The target is a cytochrome c domain-containing protein from Devosia epidermidihirudinis.

Target sequence: MPSFVIASTTAYAEDNLPSASFTAAQAQRGHDQYRRNCLDCHGENLDDGEFGGAPLRGNSFRSKWFDSNADFLFDYMQAAMPPDRPGTLSDATYADILAYVLSRNNVAAGSAELPSNFDALAELMIRQ

Starting minibinder: QDDDDDARFMFDFFFRNLVRYYRRYRRLGHDPSYFADRFLRFARRFGGVDPDYVRRRILAAIAQ

This is the structural model for those sequences.
């Protein structure tokens, strides 16, 4: 009996995209940009929303954005943040900030930078 | 107010852009069912959303 079915069931339909990753240097740049652009509403500890901004750390943040393709969060950041001037930062700056936020949510740094374009981010899953 | 307004804004943003996301995922080689599953899994996190309604709207948008 030929076993050709096995190859077709494992290649495309499964959620086997690589996990979103960033470098330590990228997260450090993201921290600087976070302090400049995000701190007023989200706080130094990425608070859970008690002081004006939505939480960027903890279970409520992870339940919303983890286990999903990375482009959704990146699109939202550009469309809505900072709320007084949405979309005004560069793509690279938004990627650096996202890298910092992920680093504060137990995602370990690796050797590859988080990309700053939607197509590349759609091929990455936000995971711990 | 703040949290409910933010969740409603996020849902409205993503849902208004549904066709744009579908076209991105198709351009990347994902079939329509992959996109529908990923978007539905994501969208139901915003609470108060009937998943069957959202799935019907996704399938209708894809069929266009």
């Amino acid at each position: 009996m030929p076993s050709f079915v096995i190859a077709s069931t494992t290649a495309y339909a499964e959620d086997n995209l690589p996990s979103a990753s960033f470098t330590a240097a990228q997260a450090q740049r993201g921290h600087d940009q976070y302090r400049r652009n995000c701190l007023d509403c989200h706080g130094e500890n990425l608070d859970d929303g008690e002081f004006g901004g939505a939480p960027l750390r903890g279970n409520s943040f992870r339940s919303k954005w983890f286990d999903s393709n990375a482009d959704f969060l990146f699109d939202y950041m550009q469309a809505a943040m900072p709320p007084d001037r949405p979309g005004t930062l560069s793509d690279a700056t938004y990627a650096d900030i996202l890298a910092y936020v992920l680093s504060r949510n137990n995602v370990a740094a690796g050797s590859a930078e988080l990309p700053s374009n939607f197509d590349a981010l759609a091929e990455l899953m936000i995971r711990q | 107010q703040d949290d409910d307004d933010d969740a409603r804004f996020m849902f409205d943003f993503f849902f208004r852009n549904l066709v744009r996301y579908y076209r991105r995922y198709r351009r990347l080689g994902h079939d329509p069912s992959y996109f529908a599953d990923r978007f539905l899994r994501f969208a139901r996190r915003f609470g108060g959303v009937d998943p069957d309604y959202v799935r019907r709207r996704i399938l209708a948008a894809i069929a266009q």

Every structure and every effect on binding described here is a computer prediction, not a measurement.

The first round changes the binder's phenylalanine 42 to glutamine and arginine 45 to lysine, and computed binding goes up. Phe42 lies against the target's Trp65 and Phe72. Gln42 keeps that packing and adds hydrogen bonds to the target's Ser68 and Lys64 backbone. Lys45 also bonds to Ser68, though of the arginine's backbone bonds it retains only that to Phe66. Polar tips probably suit this edge of the aromatic patch, but neither swap can be credited alone. Both are carried forward.

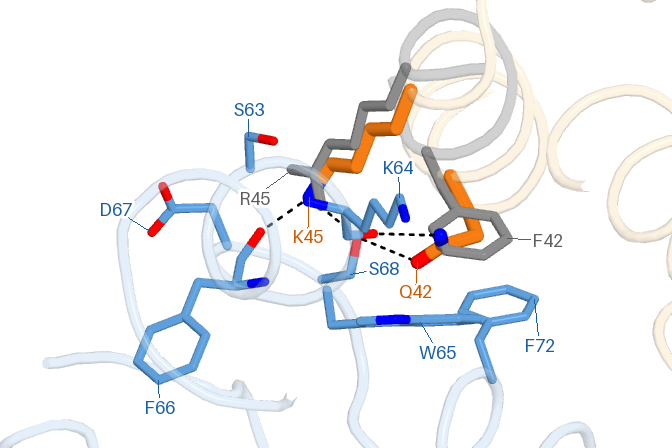
Phenylalanine 42 to glutamine and arginine 45 to lysine near the target's Lys64, Trp65, Ser68 and Phe72, with old side chains gray, new ones orange and target residues blue. The close-ups each come from a single predicted structure, whose polar contacts are dashed; the text counts only contacts that most of the models share.

Round two swaps methionine 10 to glutamate and leucine 28 to methionine, with no appreciable change in computed binding. Glu10 trades packing on the target's Trp65 and Tyr76 for a salt bridge with its Lys64, while Met28 rests on the target's Asp119 as leucine does. The binder shifts, and contacts gained seem to offset those lost. The best design so far stands.

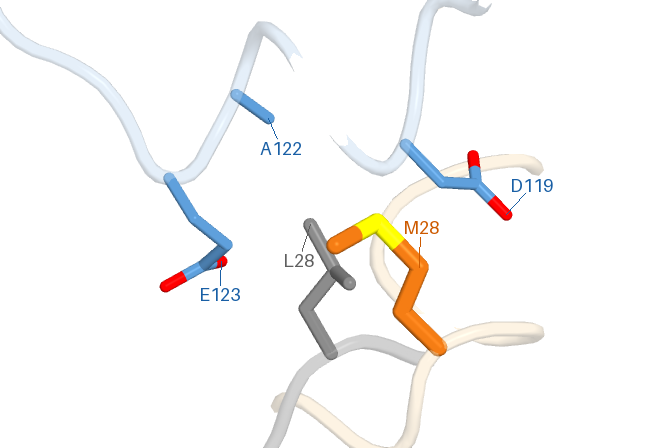
Leucine 28 to methionine beside the target's Asp119, Ala122 and Glu123.

In round three, histidine 30 to asparagine and arginine 38 to asparagine are predicted to destabilize the complex severely. The binder's loop residue His30 normally hydrogen-bonds to the target's Glu123, and Arg38 leans on the target's Asn69. The variant has no reliable placement, so either swap could be responsible.

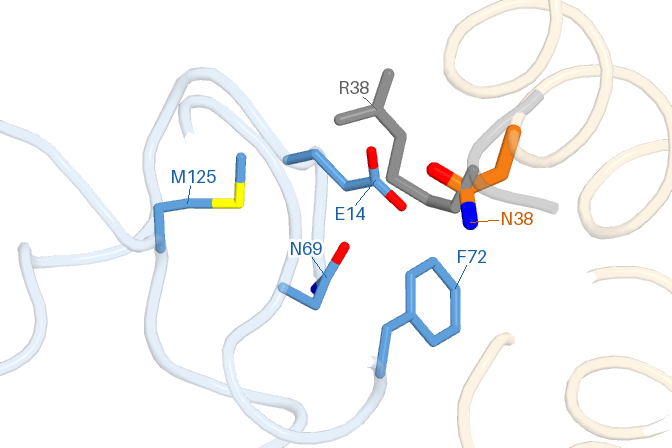
Arginine 38 to asparagine near the target's Glu14, Asn69 and Met125.

Round four pairs phenylalanine 39 to isoleucine with arginine 41 to glutamine, for a large predicted loss. Phe39 only grazes the target's Phe72, whereas Arg41 forms a salt bridge with its Glu14. Removing that charge may matter, as may disturbing the binder's own packing, but the binding mode becomes too uncertain to tell.

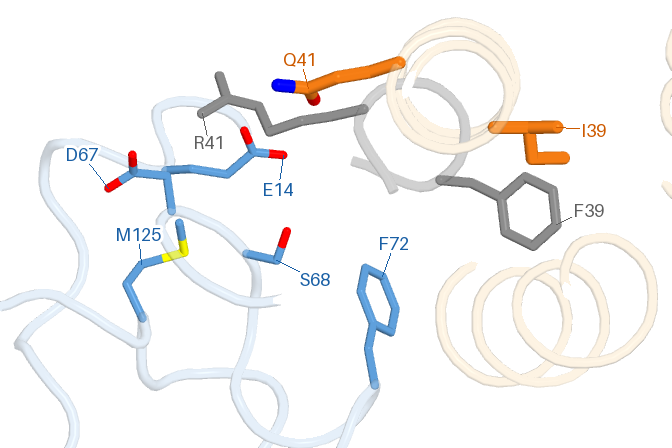
Phenylalanine 39 to isoleucine and arginine 41 to glutamine near the target's Glu14 and Phe72.

With phenylalanine 14 to valine and tyrosine 25 to asparagine in round five, the modelled interaction gets much weaker. Phe14 covers the target's Trp65 and Phe72, and Tyr25 both packs against and hydrogen-bonds to its Asn69 and Asp71. The smaller replacements plausibly cannot fill the space of these rings, and no dependable pose emerges.

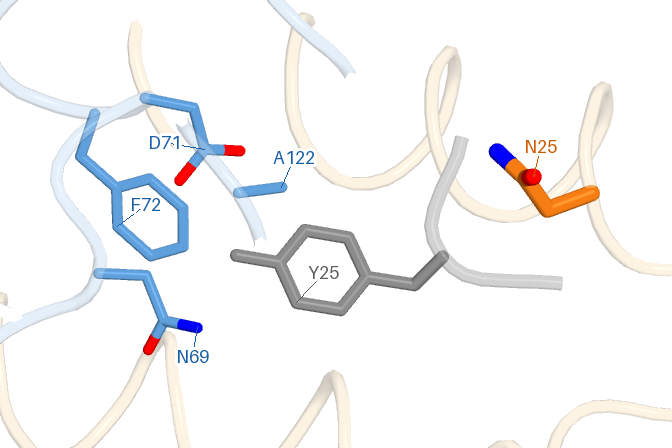
Tyrosine 25 to asparagine, overlaid on the earlier pose, near the target's Asn69, Asp71 and Ala122.

Round six tries phenylalanine 14 to aspartate alone, and computed binding drops sharply. Again the binder cannot be placed with confidence. Burying a carboxylate against the target's Trp65 and Phe72 would be costly, and aspartate, like valine, lacks the broad ring that this spot appears to need.

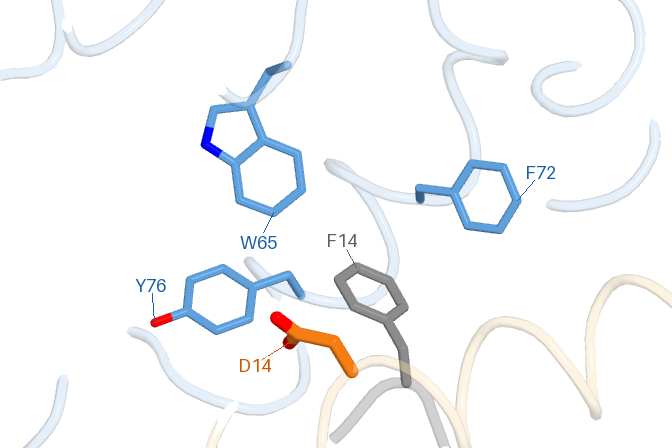
Phenylalanine 14 to aspartate, overlaid on the earlier pose, near the target's Trp65, Phe72 and Tyr76.

Arginine 38 to glutamine, in round seven, leaves computed binding about level. Gln38 hydrogen-bonds to the target's Asn69, on which the arginine packs, but the binder's Tyr25 loses its own bond to that residue. This looks like an even exchange, and the swap is not kept.

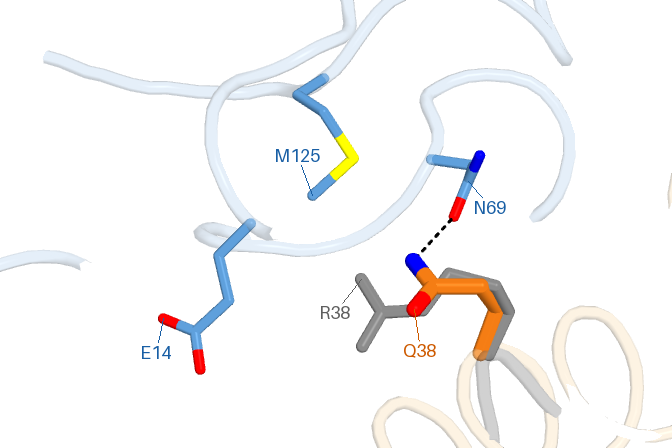
Arginine 38 to glutamine near the target's Glu14, Asn69 and Met125.

Round eight changes histidine 30 to glutamine and brings a steep predicted loss, with no trustworthy pose. Glutamine could in principle replace the hydrogen bond to the target's Glu123. The result suggests that something more particular matters, perhaps the shape of the histidine ring or its ability to carry a positive charge.

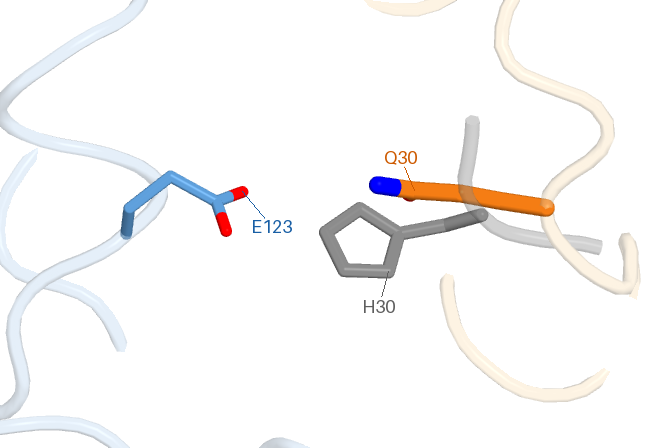
Histidine 30 to glutamine, overlaid on the earlier pose, beside the target's Glu123.

In round nine, tyrosine 34 to isoleucine makes the modelled interaction far weaker. From the binder's second helix, Tyr34 packs on the target's Tyr12 and hydrogen-bonds to its Asn69. Isoleucine has neither the ring nor the hydroxyl, which may be why the variant finds no convincing position.

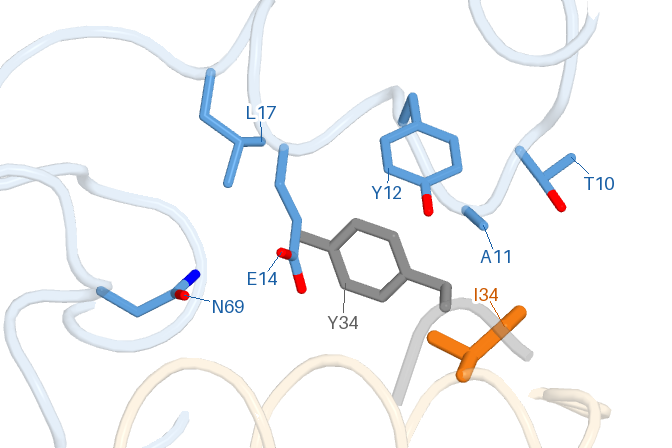
Tyrosine 34 to isoleucine near the target's Tyr12, Leu17 and Asn69.

Round ten combines arginine 27 to lysine with tyrosine 34 to glutamate, and computed binding falls a long way. Arg27 has a salt bridge with the target's Asp119, but Lys27 holds no lasting contact. Glu34 gives up the target's Tyr12 and Asn69 and merely brushes Ala13 and Glu14. As the pose moves, the binder's Arg24 abandons the target's Asp71 and Asp75 for Asp119. The result fits a need for Tyr34, although the lysine may contribute.

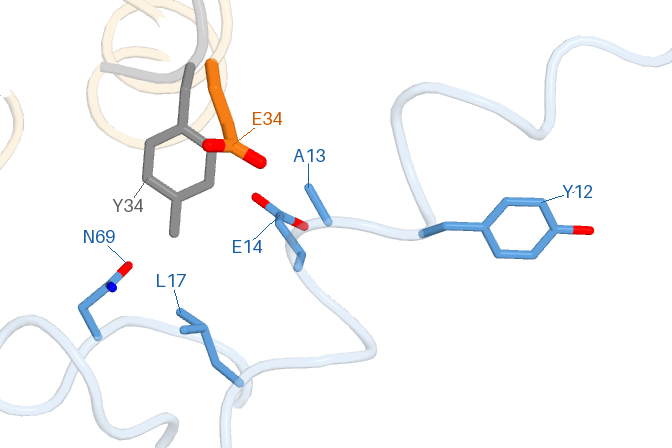
Tyrosine 34 to glutamate near the target's Tyr12, Ala13, Glu14 and Asn69.

Histidine 30 to aspartate, in round eleven, is predicted to destabilize the complex greatly, and the pose is again unresolved. A negative charge could repel the target's Glu123, but neutral glutamine also fares badly here, so the likelier common cause is the loss of histidine itself.

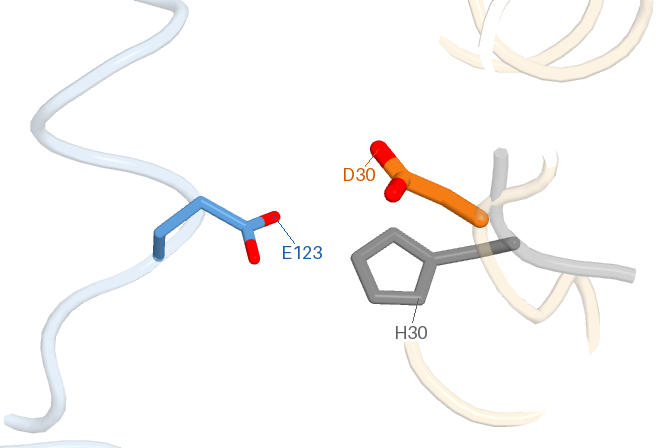
Histidine 30 to aspartate, overlaid on the earlier pose, beside the target's Glu123.

Round twelve swaps arginine 24 to histidine, for a predicted gain. Arg24, on the binder's first helix, forms salt bridges with the target's Asp71 and Asp75. His24 gives these up, keeps the packing on Phe118 and hydrogen-bonds to Asp119. Elsewhere, the binder's Tyr25, Pro32 and Arg38 make new contacts with the target's Phe72, Phe4 and Asn69, respectively. The compact ring may let the surfaces fit more closely, outweighing the lost charge pairs. His24 joins the best design so far.

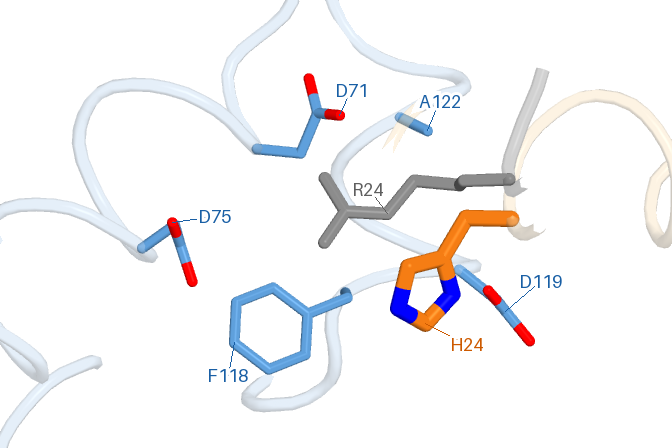
Arginine 24 to histidine among the target's Asp71, Asp75, Phe118 and Asp119.

In round thirteen, phenylalanine 13 to isoleucine and phenylalanine 46 to tyrosine send computed binding down steeply. Ile13 still touches the target's Tyr76 and Ala79, but exchanges Asp75 for Ala80. Tyr46 keeps the target's Trp65 and loses Lys64. The binder's Tyr25 and Pro32 also lose their recently gained packing, which suggests a wider disturbance that cannot be pinned on one swap.

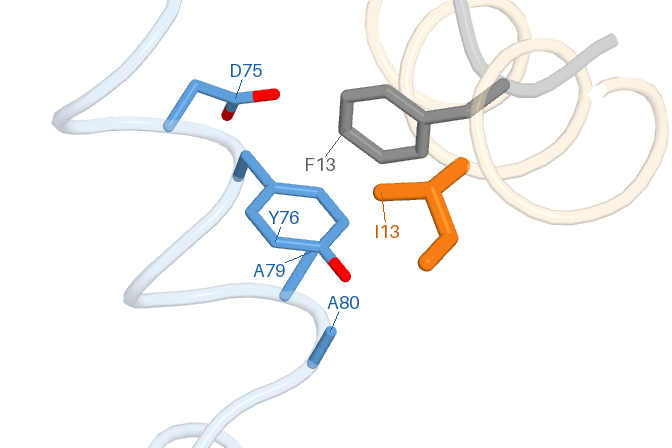
Phenylalanine 13 to isoleucine near the target's Asp75, Tyr76, Ala79 and Ala80.

Round fourteen returns to arginine 38 to glutamine, now alongside His24, and the modelled interaction weakens greatly. In this setting Arg38 forms a salt bridge with the target's Asp15. Glutamine preserves the contacts with Asn69 but cannot pair charges, and the binder's Pro32 and Arg55 come away from the target's Phe4. That salt bridge may explain the contrast with round seven: the cost of a swap depends on the design around it.

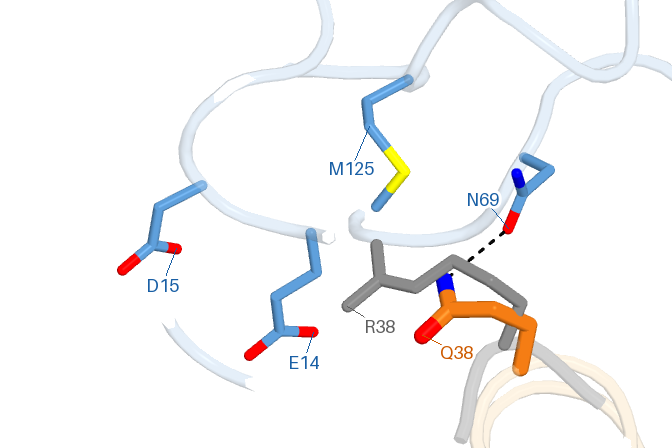
Arginine 38 to glutamine near the target's Asp15, Asn69 and Met125.

Methionine 10 to isoleucine, in round fifteen, is predicted to stabilize the complex. Both side chains pack on the target's Trp65 and Tyr76, and the only added contact is a restored hydrogen bond from the binder's Tyr34 to the target's Asn69. The contacts explain little, though the less flexible isoleucine may sit more steadily on these rings. The swap is kept.

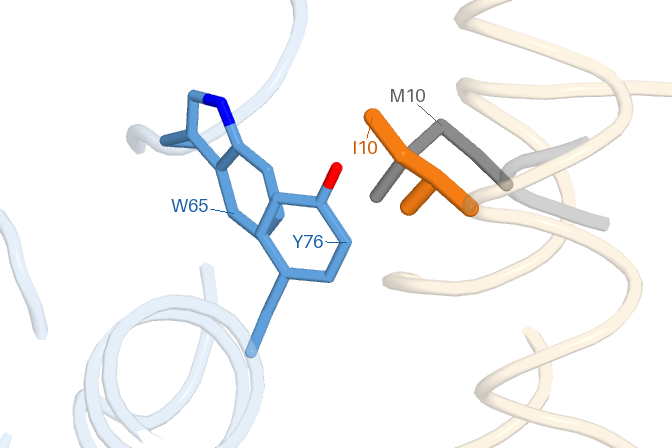
Methionine 10 to isoleucine against the target's Trp65 and Tyr76.

Round sixteen changes phenylalanine 46 to leucine, at a large predicted loss. Leu46 still meets the target's Lys64 but no longer reaches Trp65. The binder's Lys45 loses its bond to the target's Ser68, and Tyr25 and Pro32 again lose packing. Phenylalanine seems to matter because it spans both Lys64 and Trp65, which neither leucine nor tyrosine does in these models.

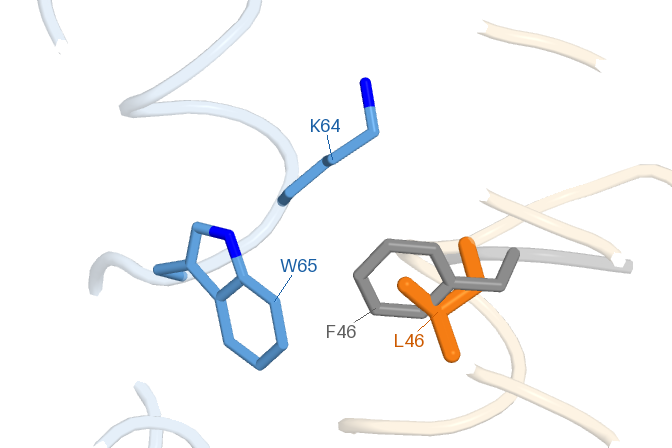
Phenylalanine 46 to leucine beside the target's Lys64 and Trp65.

The best design overall comes from round fifteen and carries Ile10, His24, Gln42 and Lys45. Its computed binding is far above that of the start, and its interface is predicted with confidence.

Final sequence: QDDDDDARFIFDFFFRNLVRYYRHYRRLGHDPSYFADRFLRQARKFGGVDPDYVRRRILAAIAQ

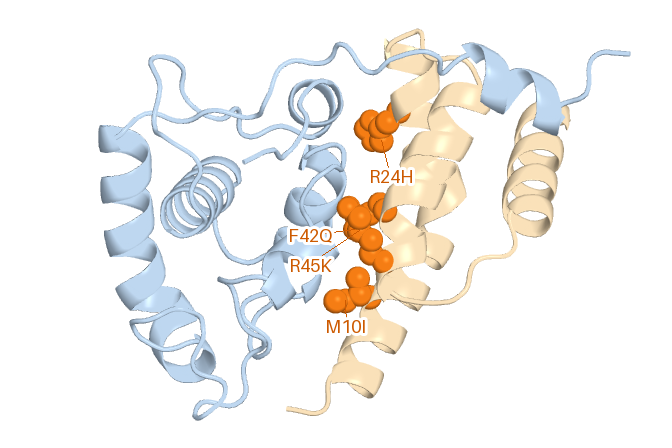
The whole final complex, with the target pale blue, the binder pale orange and side chains that differ from the start as orange spheres.

The predictions favor a binder that covers the target's aromatic patch of Trp65, Phe72 and Tyr76 with phenylalanines at 14 and 46 and isoleucine at 10, flanked by Phe9, Phe13, Tyr21 and Tyr25. At the patch's edge, they favor the binder's Gln42 and Lys45 together, bonding to the target's Ser68 and nearby backbone. Around this core, the binder does best with histidine at 24 against the target's Phe118 and Asp119, histidine at 30 facing Glu123, tyrosine at 34 linking Tyr12 and Asn69, and arginine at 38 near Asn69 and Asp15. They argue against small or acidic side chains at 14, leucine at 46, the tested replacements for His30 and Tyr34, and glutamine at 38 once His24 is present. Salt bridges are not always preferred, since at position 24 a compact ring is predicted to serve better.